# Tuning a minibinder against a phage protein

The binder covers a largely nonpolar surface on its target, a phage protein. A target helix presents valine, methionine, leucine, isoleucine and phenylalanine side chains, with polar residues toward either end. Beside it lie a strand and a loop that carry aromatic rings.

Target sequence: MEKITEYYLVEVDKRGEESCLMQNYSNSFVRGASPNTAYKFKEEEQVKQVCAMQNMLAGIFKNGAKTYYVKQDITRNSFDEKGEPYKKDREDESDSLEV

The starting design, an 81-residue minibinder: GLPKDFKFPGTDKGLAITVTLVHPAGSTGLKLQKIEIRNLSDDPAKKARLDRDKKEFDKKLKKAKTFKEQMQALADFVDSQ

This is the structural model for those sequences.
Amino acid sequence: MEKITEYYLVEVDKRGEESCLMQNYSNSFVRGASPNTAYKFKEEEQVKQVCAMQNMLAGIFKNGAKTYYVKQDITRNSFDEKGEPYKKDREDESDSLEV
Amino acid sequence: GLPKDFKFPGTDKGLAITVTLVHPAGSTGLKLQKIEIRNLSDDPAKKARLDRDKKEFDKKLKKAKTFKEQMQALADFVDSQ
Repeated sequence: MEKITEYYLVEVDKRGEESCLMQNYSNSFVRGASPNTAYKFKEEEQVKQVCAMQNMLAGIFKNGAKTYYVKQDITRNSFDEKGEPYKKDREDESDSLEV
Repeated sequence: GLPKDFKFPGTDKGLAITVTLVHPAGSTGLKLQKIEIRNLSDDPAKKARLDRDKKEFDKKLKKAKTFKEQMQALADFVDSQ
């Protein structure tokens, strides 16, 4: 069983349309299509600061938008072809190594 | 890890404005790195006024000691356009 906690931002525009915020290639926050493409924060304190910044800038630009953040708790369970718990010999090593 | 930056683009009154925040390594907070202002208008009279107003904005931004003061300077600049 794998547990992951992540946070992401949602912007509600002046017409009430919601969009998750992603980072483009230039690190700019832009409206995305789904939670899957949203930029993921690992620390709640950081996403809270970015959320507050988004709302402050919305007020400065008077664009009528509001931003909130979502805490996403994910539990992943792995199974074999018979529906039995799949035991991994080890976690994916490529993601745990730093250059 | 490396410092992380976050860019917040906006467009208003013929200006493209980007606010860049940085998360310094080993810090829990975000810091203002820069504010970029680009004129989208071709009007020469607007350009002259903008150049003067940007100089005053830059002075206020350099004097600002807190993030709240920095954002107030930006708000005042945007409101004056």

The binder's first strand pairs with the target backbone at Asn27 and Phe29, while its second strand and second helix lie against the target helix. All structures and binding changes described here are computed, and none was measured in an experiment. Each trial makes one or more swaps in the current lead, the best design up to that point.

## 1. L21E/A75V

With L21E/A75V, computed binding goes down, and the starting design remains the current lead. Binder Leu21, on the second strand, rests against target Met53, and binder Ala75, on the second helix, meets target Ile60. The variant cannot be placed reliably, so its contacts are unknown. A charge beside methionine is a plausible cost, but crowding by valine could also contribute.

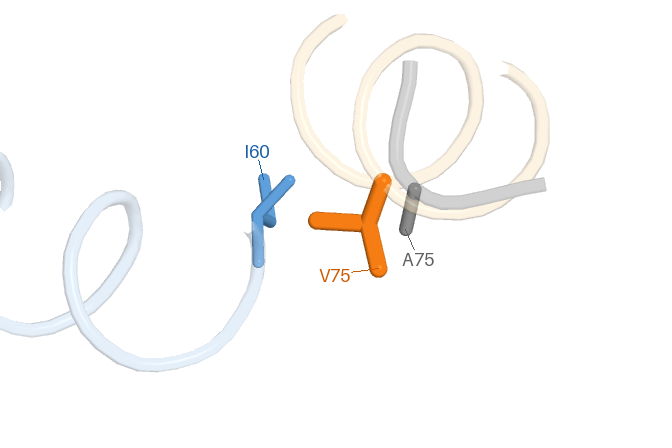
A75V beside target Ile60, with the variant laid onto the earlier design's pose, the old side chain in gray, the new one in orange and the target in blue. In every panel, a dashed line is a polar contact in that particular model; the description keeps to bonds found in a majority of the models.

## 2. G29E

G29E leaves computed binding about the same. Binder Gly29 sits in a loop and only grazes target Gln49, as does the glutamate. The added side chain appears to find no useful partner, and the swap is not kept.

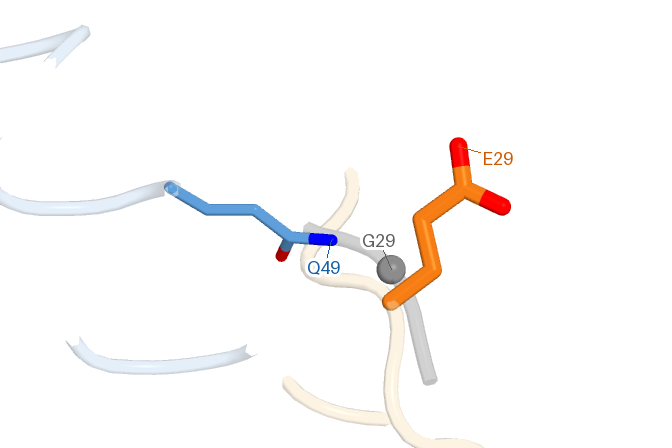
G29E beside target Gln49.

## 3. F8L/F67L

F8L/F67L sends computed binding up and becomes the current lead. On the binder's first strand, Leu8 keeps the ring's contacts with target Phe29, Met53 and Leu57 but gives up Val50 and Gln54. On the second helix, binder Leu67 holds target Met53 and releases Met56. Elsewhere, binder His23 settles against target Gln46.

Both leucines reach less of the target than the rings did, so any benefit may lie in an easier fit. This trial alone cannot say which swap is responsible.

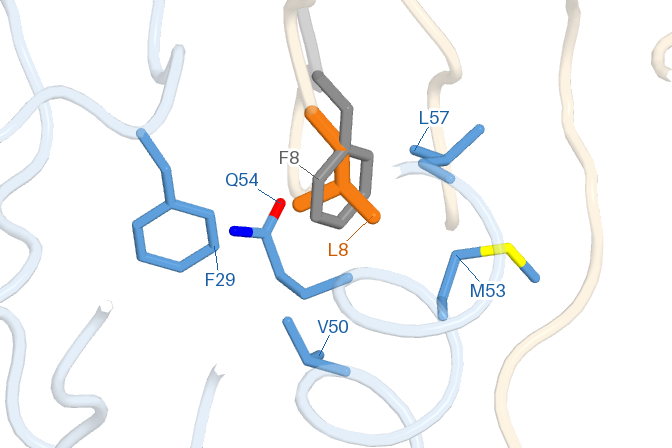
F8L among target Phe29, Val50, Met53, Gln54 and Leu57.

## 4. A75W/V78M

After A75W/V78M, computed binding is essentially unchanged. Both positions on the binder's second helix still touch target Ile60, with the tryptophan also reaching target Gly59 and the methionine target Phe61. However, binder His23 no longer presses on target Gln46, and binder Met71 leaves target Leu57. The gains and losses may cancel, and neither swap is kept.

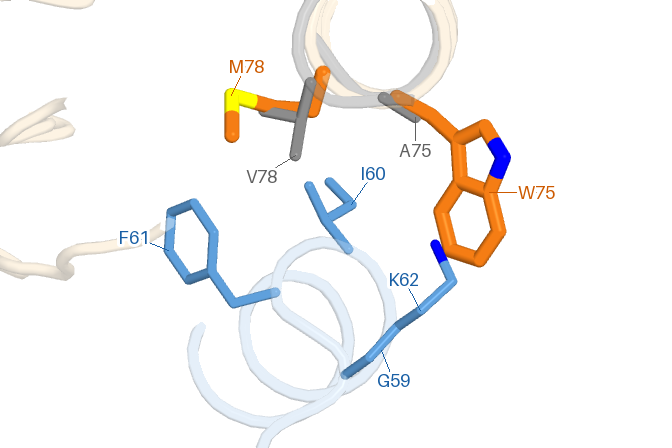
A75W/V78M beside target Gly59, Ile60, Phe61 and Lys62.

## 5. G29E/L74A

G29E/L74A drives computed binding sharply down and is discarded. In the current lead, binder Leu74 extends from the second helix onto target Ile60, while the variant has no dependable modelled placement. Because the loop swap G29E was neutral on the starting design, suspicion falls on L74A. Alanine removes most of a nonpolar side chain that may support both the interface and the binder's fold.

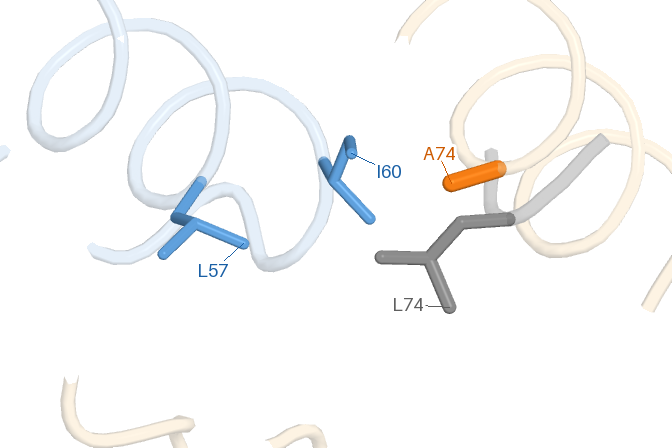
L74A near target Leu57 and Ile60.

## 6. K7Y

With K7Y, computed binding goes down, so the lysine stays. On the first strand, binder Lys7 hydrogen-bonds to the backbone of target Ser26, lies along target Asn27 and Ser28, and pairs its own backbone with target Asn27 and Phe29. Tyrosine retains only the Ser28 contact and the Phe29 pairing.

Other contacts shift both ways, including the loss of the hydrogen bond from binder His23 to target Gln46. The bulky ring may disturb an alignment of strands that flexible lysine allows.

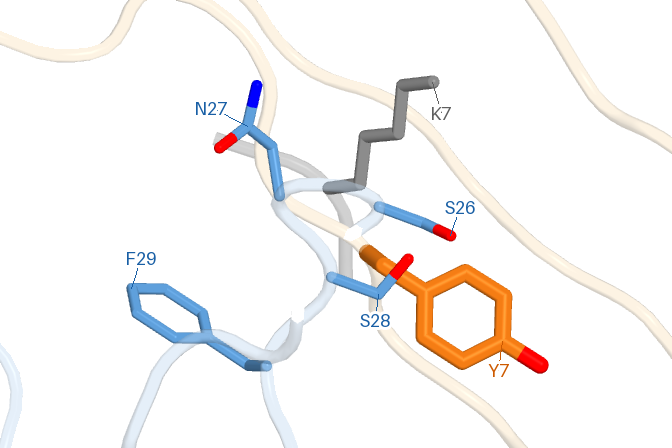
K7Y alongside target Ser26, Asn27, Ser28 and Phe29.

## 7. G29W/A75M

G29W/A75M takes computed binding down, and the current lead stands. Binder Trp29 merely brushes target Gln49, as glycine did, and binder Met75 meets the same target Ile60 as alanine. Binder Thr28 gains a backbone hydrogen bond with target Gln49, while binder Met71 loses target Leu57. The larger side chains reach no new partners, but the contacts do not clearly explain the drop.

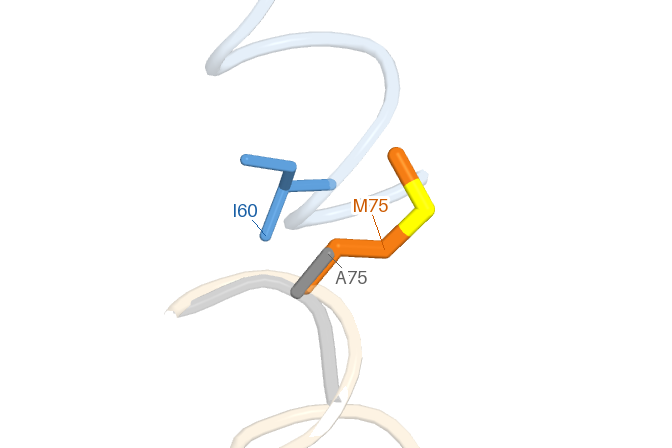
A75M beside target Ile60.

## 8. L74V

L74V brings computed binding down and is not kept. Binder Val74 still touches target Ile60, so no lost partner accounts for the result. Valine is shorter than leucine, and its branching next to the backbone suits a helix less well. Together with trial 5, this suggests that the position needs leucine's length or shape.

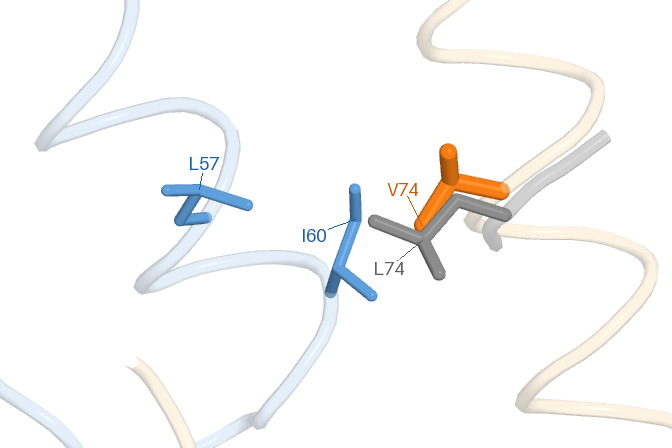
L74V near target Leu57 and Ile60.

## 9. H23F

With H23F, computed binding goes up, making this the current lead. Binder His23, on the second strand, touched and hydrogen-bonded to target Gln46. Phenylalanine gives up that bond but spreads across target Gln46, Gln49 and Val50. A nonpolar ring plausibly suits the valine and the carbon portions of the glutamines.

In the adjoining binder loop, Thr28 gains a backbone hydrogen bond with target Gln49, and binder Leu30 reaches target Val50. These gains appear to outweigh binder Pro9 leaving target Ser28 and binder Met71 leaving target Leu57.

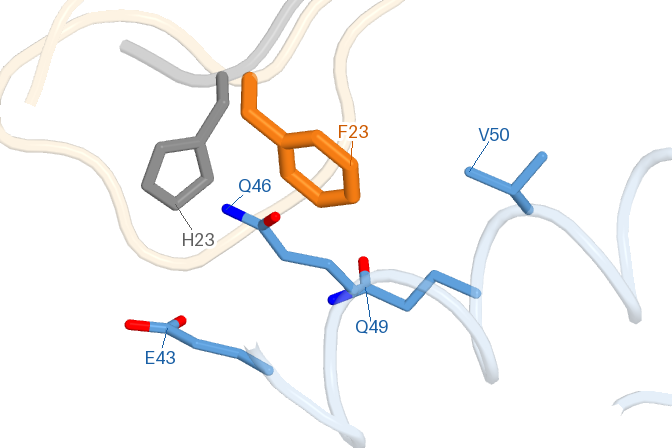
H23F among target Glu43, Gln46, Gln49 and Val50.

## 10. D12V

D12V moves computed binding up and is carried forward. Position 12, on the binder's first strand, lies against target Phe61 before and after the swap. Aspartate pays a price for shedding water beside an aromatic ring, whereas valine offers a matching nonpolar surface, which probably explains the gain. Binder Leu74 also regains its contact with target Ile60.

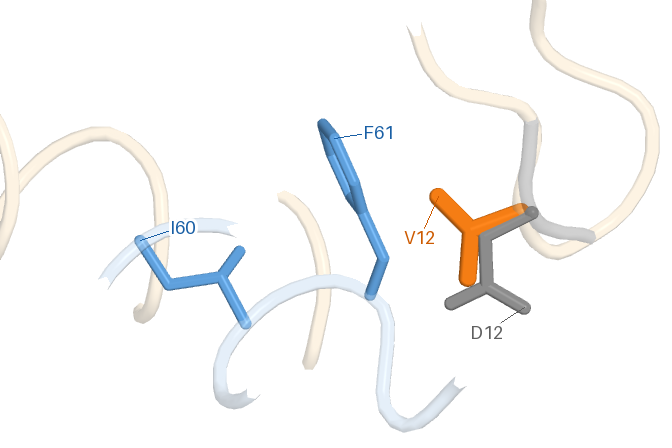
D12V beside target Ile60 and Phe61.

## 11. D5Q/F23V

Under D5Q/F23V, computed binding holds steady, and neither swap is adopted. On the first strand, binder Gln5 keeps the backbone hydrogen bond with target Gln23 but loses aspartate's bond to target Asn27. Binder Val23 only skims target Gln46, giving up the ring's broad contact. Binder Leu8 gains target Gln54, and binder Leu30 loses target Met53. The contacts do not explain why the losses cost so little, though one swap may offset the other.

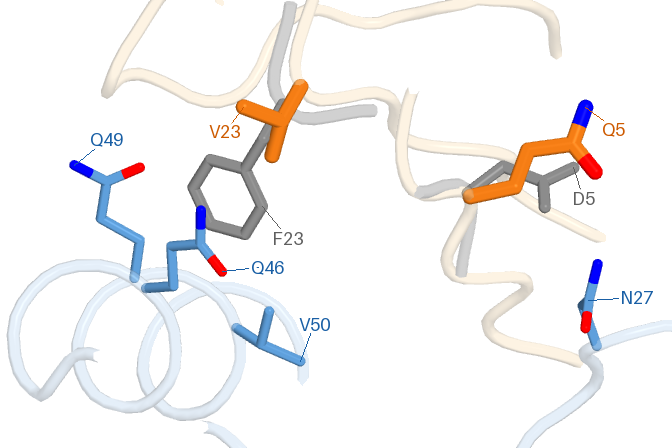
D5Q/F23V with target Asn27, Gln46, Gln49 and Val50.

## 12. F6L/S27N

F6L/S27N makes no clear difference to computed binding and is set aside. Binder Phe6, on the first strand, nestles among target Phe29, Tyr39, Phe41 and Val50, of which leucine reaches only Phe29. Binder loop position 27 trades a faint contact with target Gln46 for one with Glu43, and binder Asp5 loses its bond to target Asn27. In this pairing at least, the aromatic cluster seems to tolerate a smaller nonpolar partner.

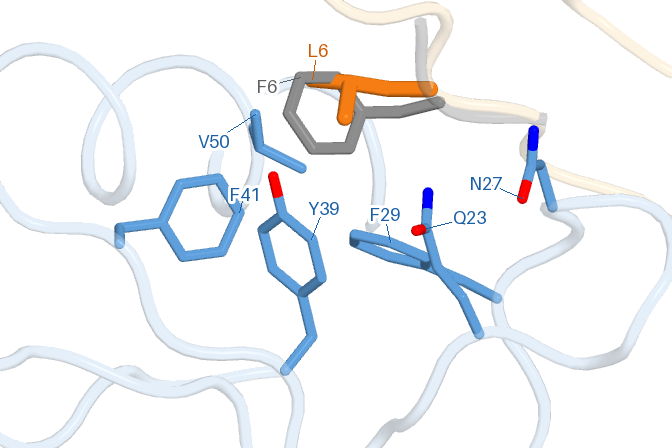
F6L with target Gln23, Asn27, Phe29, Tyr39, Phe41 and Val50.

## 13. L8F

L8F restores the starting residue, and computed binding stays level. The ring keeps target Phe29 and Leu57, adds Val50 and Gln54, and loses Met53. Binder Pro9 regains target Ser28, while binder Leu30 leaves target Met53. Either nonpolar residue seems to serve, which hints that F67L mattered more in trial 3. The current lead keeps Leu8.

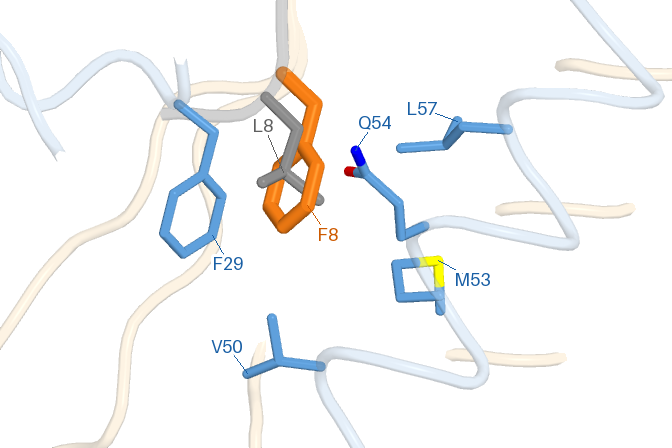
L8F among target Phe29, Val50, Met53, Gln54 and Leu57.

## 14. F23D/L30R

With F23D/L30R, computed binding goes down, and both swaps are dropped. Binder Asp23 hydrogen-bonds to target Gln46 but loses the ring's packing. In the loop, binder Arg30 keeps leucine's contacts with target Gln49 but not those with Val50 and Met53. Binder Pro9 picks up target Ser28. Replacing both nonpolar side chains with charged ones probably leaves this stretch of target helix poorly covered.

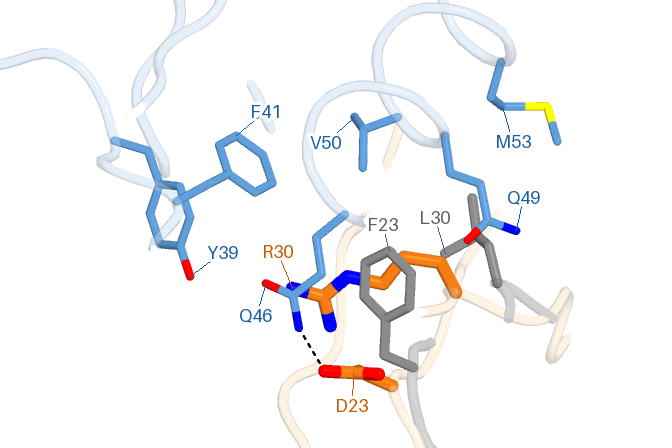
F23D/L30R with target Tyr39, Phe41, Gln46, Gln49, Val50 and Met53.

## 15. L30A

L30A leaves computed binding roughly where it was, so leucine stays. Like arginine, binder Ala30 keeps the backbone hydrogen bond and packing with target Gln49 while losing Val50 and Met53. Binder Leu8 gains target Gln54, and binder Thr28 gains target Glu45. Losing leucine's reach is thus tolerable, which suggests that trial 14 suffered from the added charges or from losing the binder's Phe23 as well.

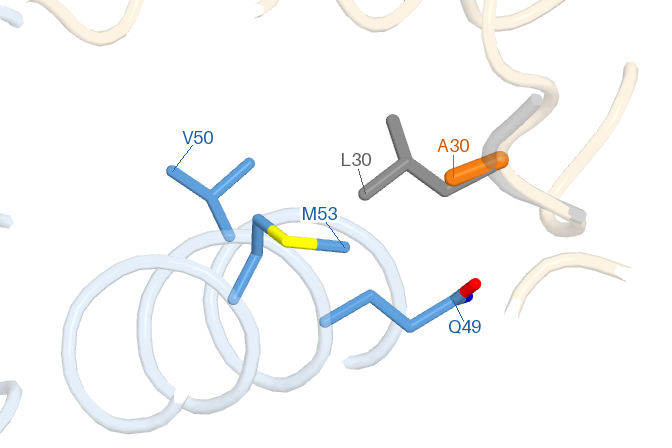
L30A beside target Gln49, Val50 and Met53.

## 16. D5I/L8F

D5I/L8F pushes computed binding up, and both swaps enter the current lead. Binder Ile5 keeps the backbone bond with target Gln23 and rests on target Asn27, to which aspartate had hydrogen-bonded. Binder Phe8 holds target Phe29 and Leu57 and exchanges Met53 for Gln54.

In the binder loop, Ser27 gains a backbone hydrogen bond with target Gln46, and binder Thr28 settles on target Glu45 and Gln46. Binder Lys7 loses target Ser28 and its pairing with target Phe29, and binder Met71 leaves target Met53. Since L8F alone was neutral on the same lead, D5I is the likely contributor, by itself or together with the ring.

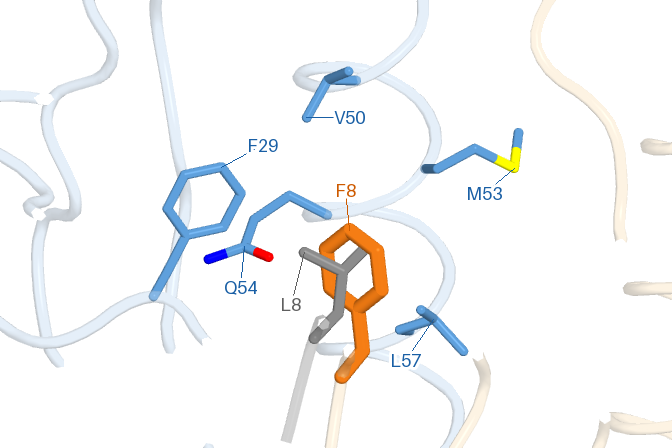
The L8F swap of this pair among target Phe29, Val50, Met53, Gln54 and Leu57.

## 17. K4I/F8K

After K4I/F8K, computed binding goes down, and the current lead is unchanged. On the first strand, binder Lys4 hydrogen-bonded to target Gln46, whereas isoleucine makes only glancing contact there and at target Tyr39. Binder Lys8 forms a salt bridge with target Glu11 and keeps Gln54 and Leu57, but loses Phe29.

Binder Lys7 and Met71 recover the contacts they lost in trial 16, while binder Leu30 leaves target Met53. The salt bridge may not repay putting a charge in a nonpolar site, though the lost bond at position 4 could also matter.

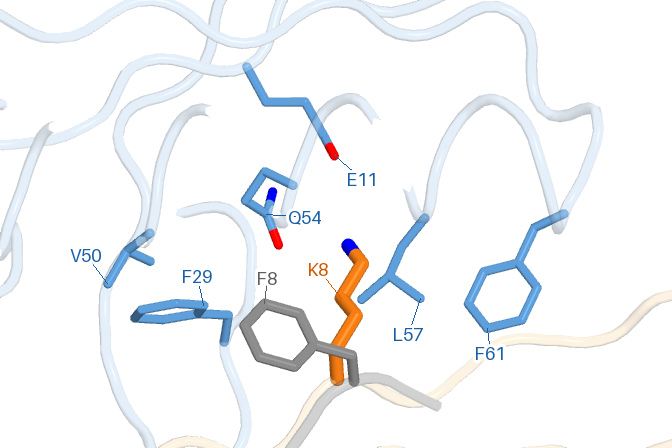
F8K with target Glu11, Phe29, Val50, Gln54, Leu57 and Phe61.

## 18. A45E/D79E

A45E/D79E has no evident effect on computed binding and is not kept. Binder position 45, on the first helix, makes no consistent target contact with either side chain. On the second helix, binder Glu79 loses the salt bridge that aspartate made with target Lys62. That bridge probably contributes little, as is common for charge pairs exposed to water.

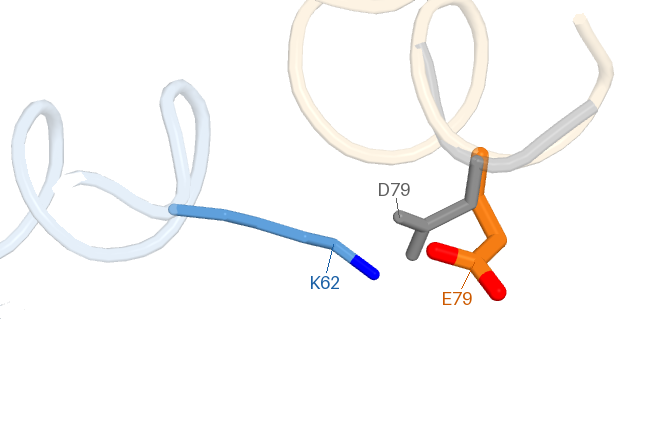
D79E near target Lys62.

## What the target wants from a binder

The best design overall comes from trial 16 and differs from the start by D5I/D12V/H23F/F67L, with position 8 back at phenylalanine. Its computed binding is far above that of the start, and its interface is predicted with confidence.

Final sequence: GLPKIFKFPGTVKGLAITVTLVFPAGSTGLKLQKIEIRNLSDDPAKKARLDRDKKEFDKKLKKAKTLKEQMQALADFVDSQ

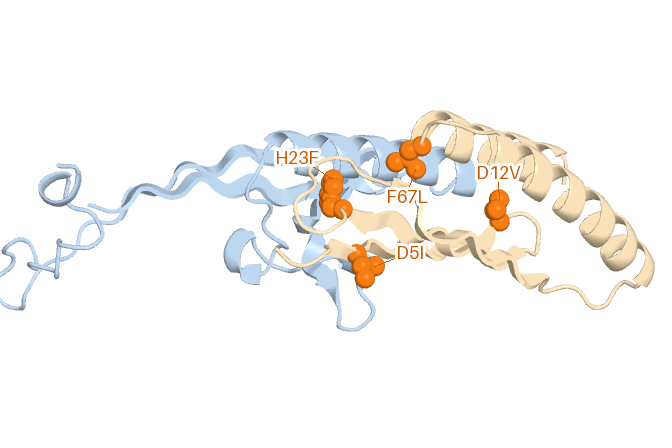
The whole final complex, with the target in pale blue, the binder in pale orange and the side chains that differ from the start as orange spheres.

The predictions favor nonpolar cover along the target helix. At one end, binder Val12 and Ile17 meet target Phe61, while binder Leu74, Ala75 and Val78 surround target Ile60. In the middle, binder Val19 meets target Leu57, binder Leu21 and Leu67 meet target Met53, and binder Met71 meets target Met56. At the other end, phenylalanine is preferred to histidine at binder position 23, over target Gln46 and Val50, and the neighboring binder loop adds backbone hydrogen bonds.

On the binder's first strand, the predictions favor isoleucine at position 5 and lysine at 7, both against target Asn27. Binder positions 6 and 8 face target Phe29 and appear to accept either phenylalanine or leucine.

They argue against shortening binder Leu74 or placing tyrosine at position 7. Charges at binder positions 8, 21, 23 and 30 also look unfavorable, although each was tried only alongside another swap. Extra bulk at binder positions 29, 75 and 78 brings no predicted gain, and the salt bridge to target Lys62 appears dispensable.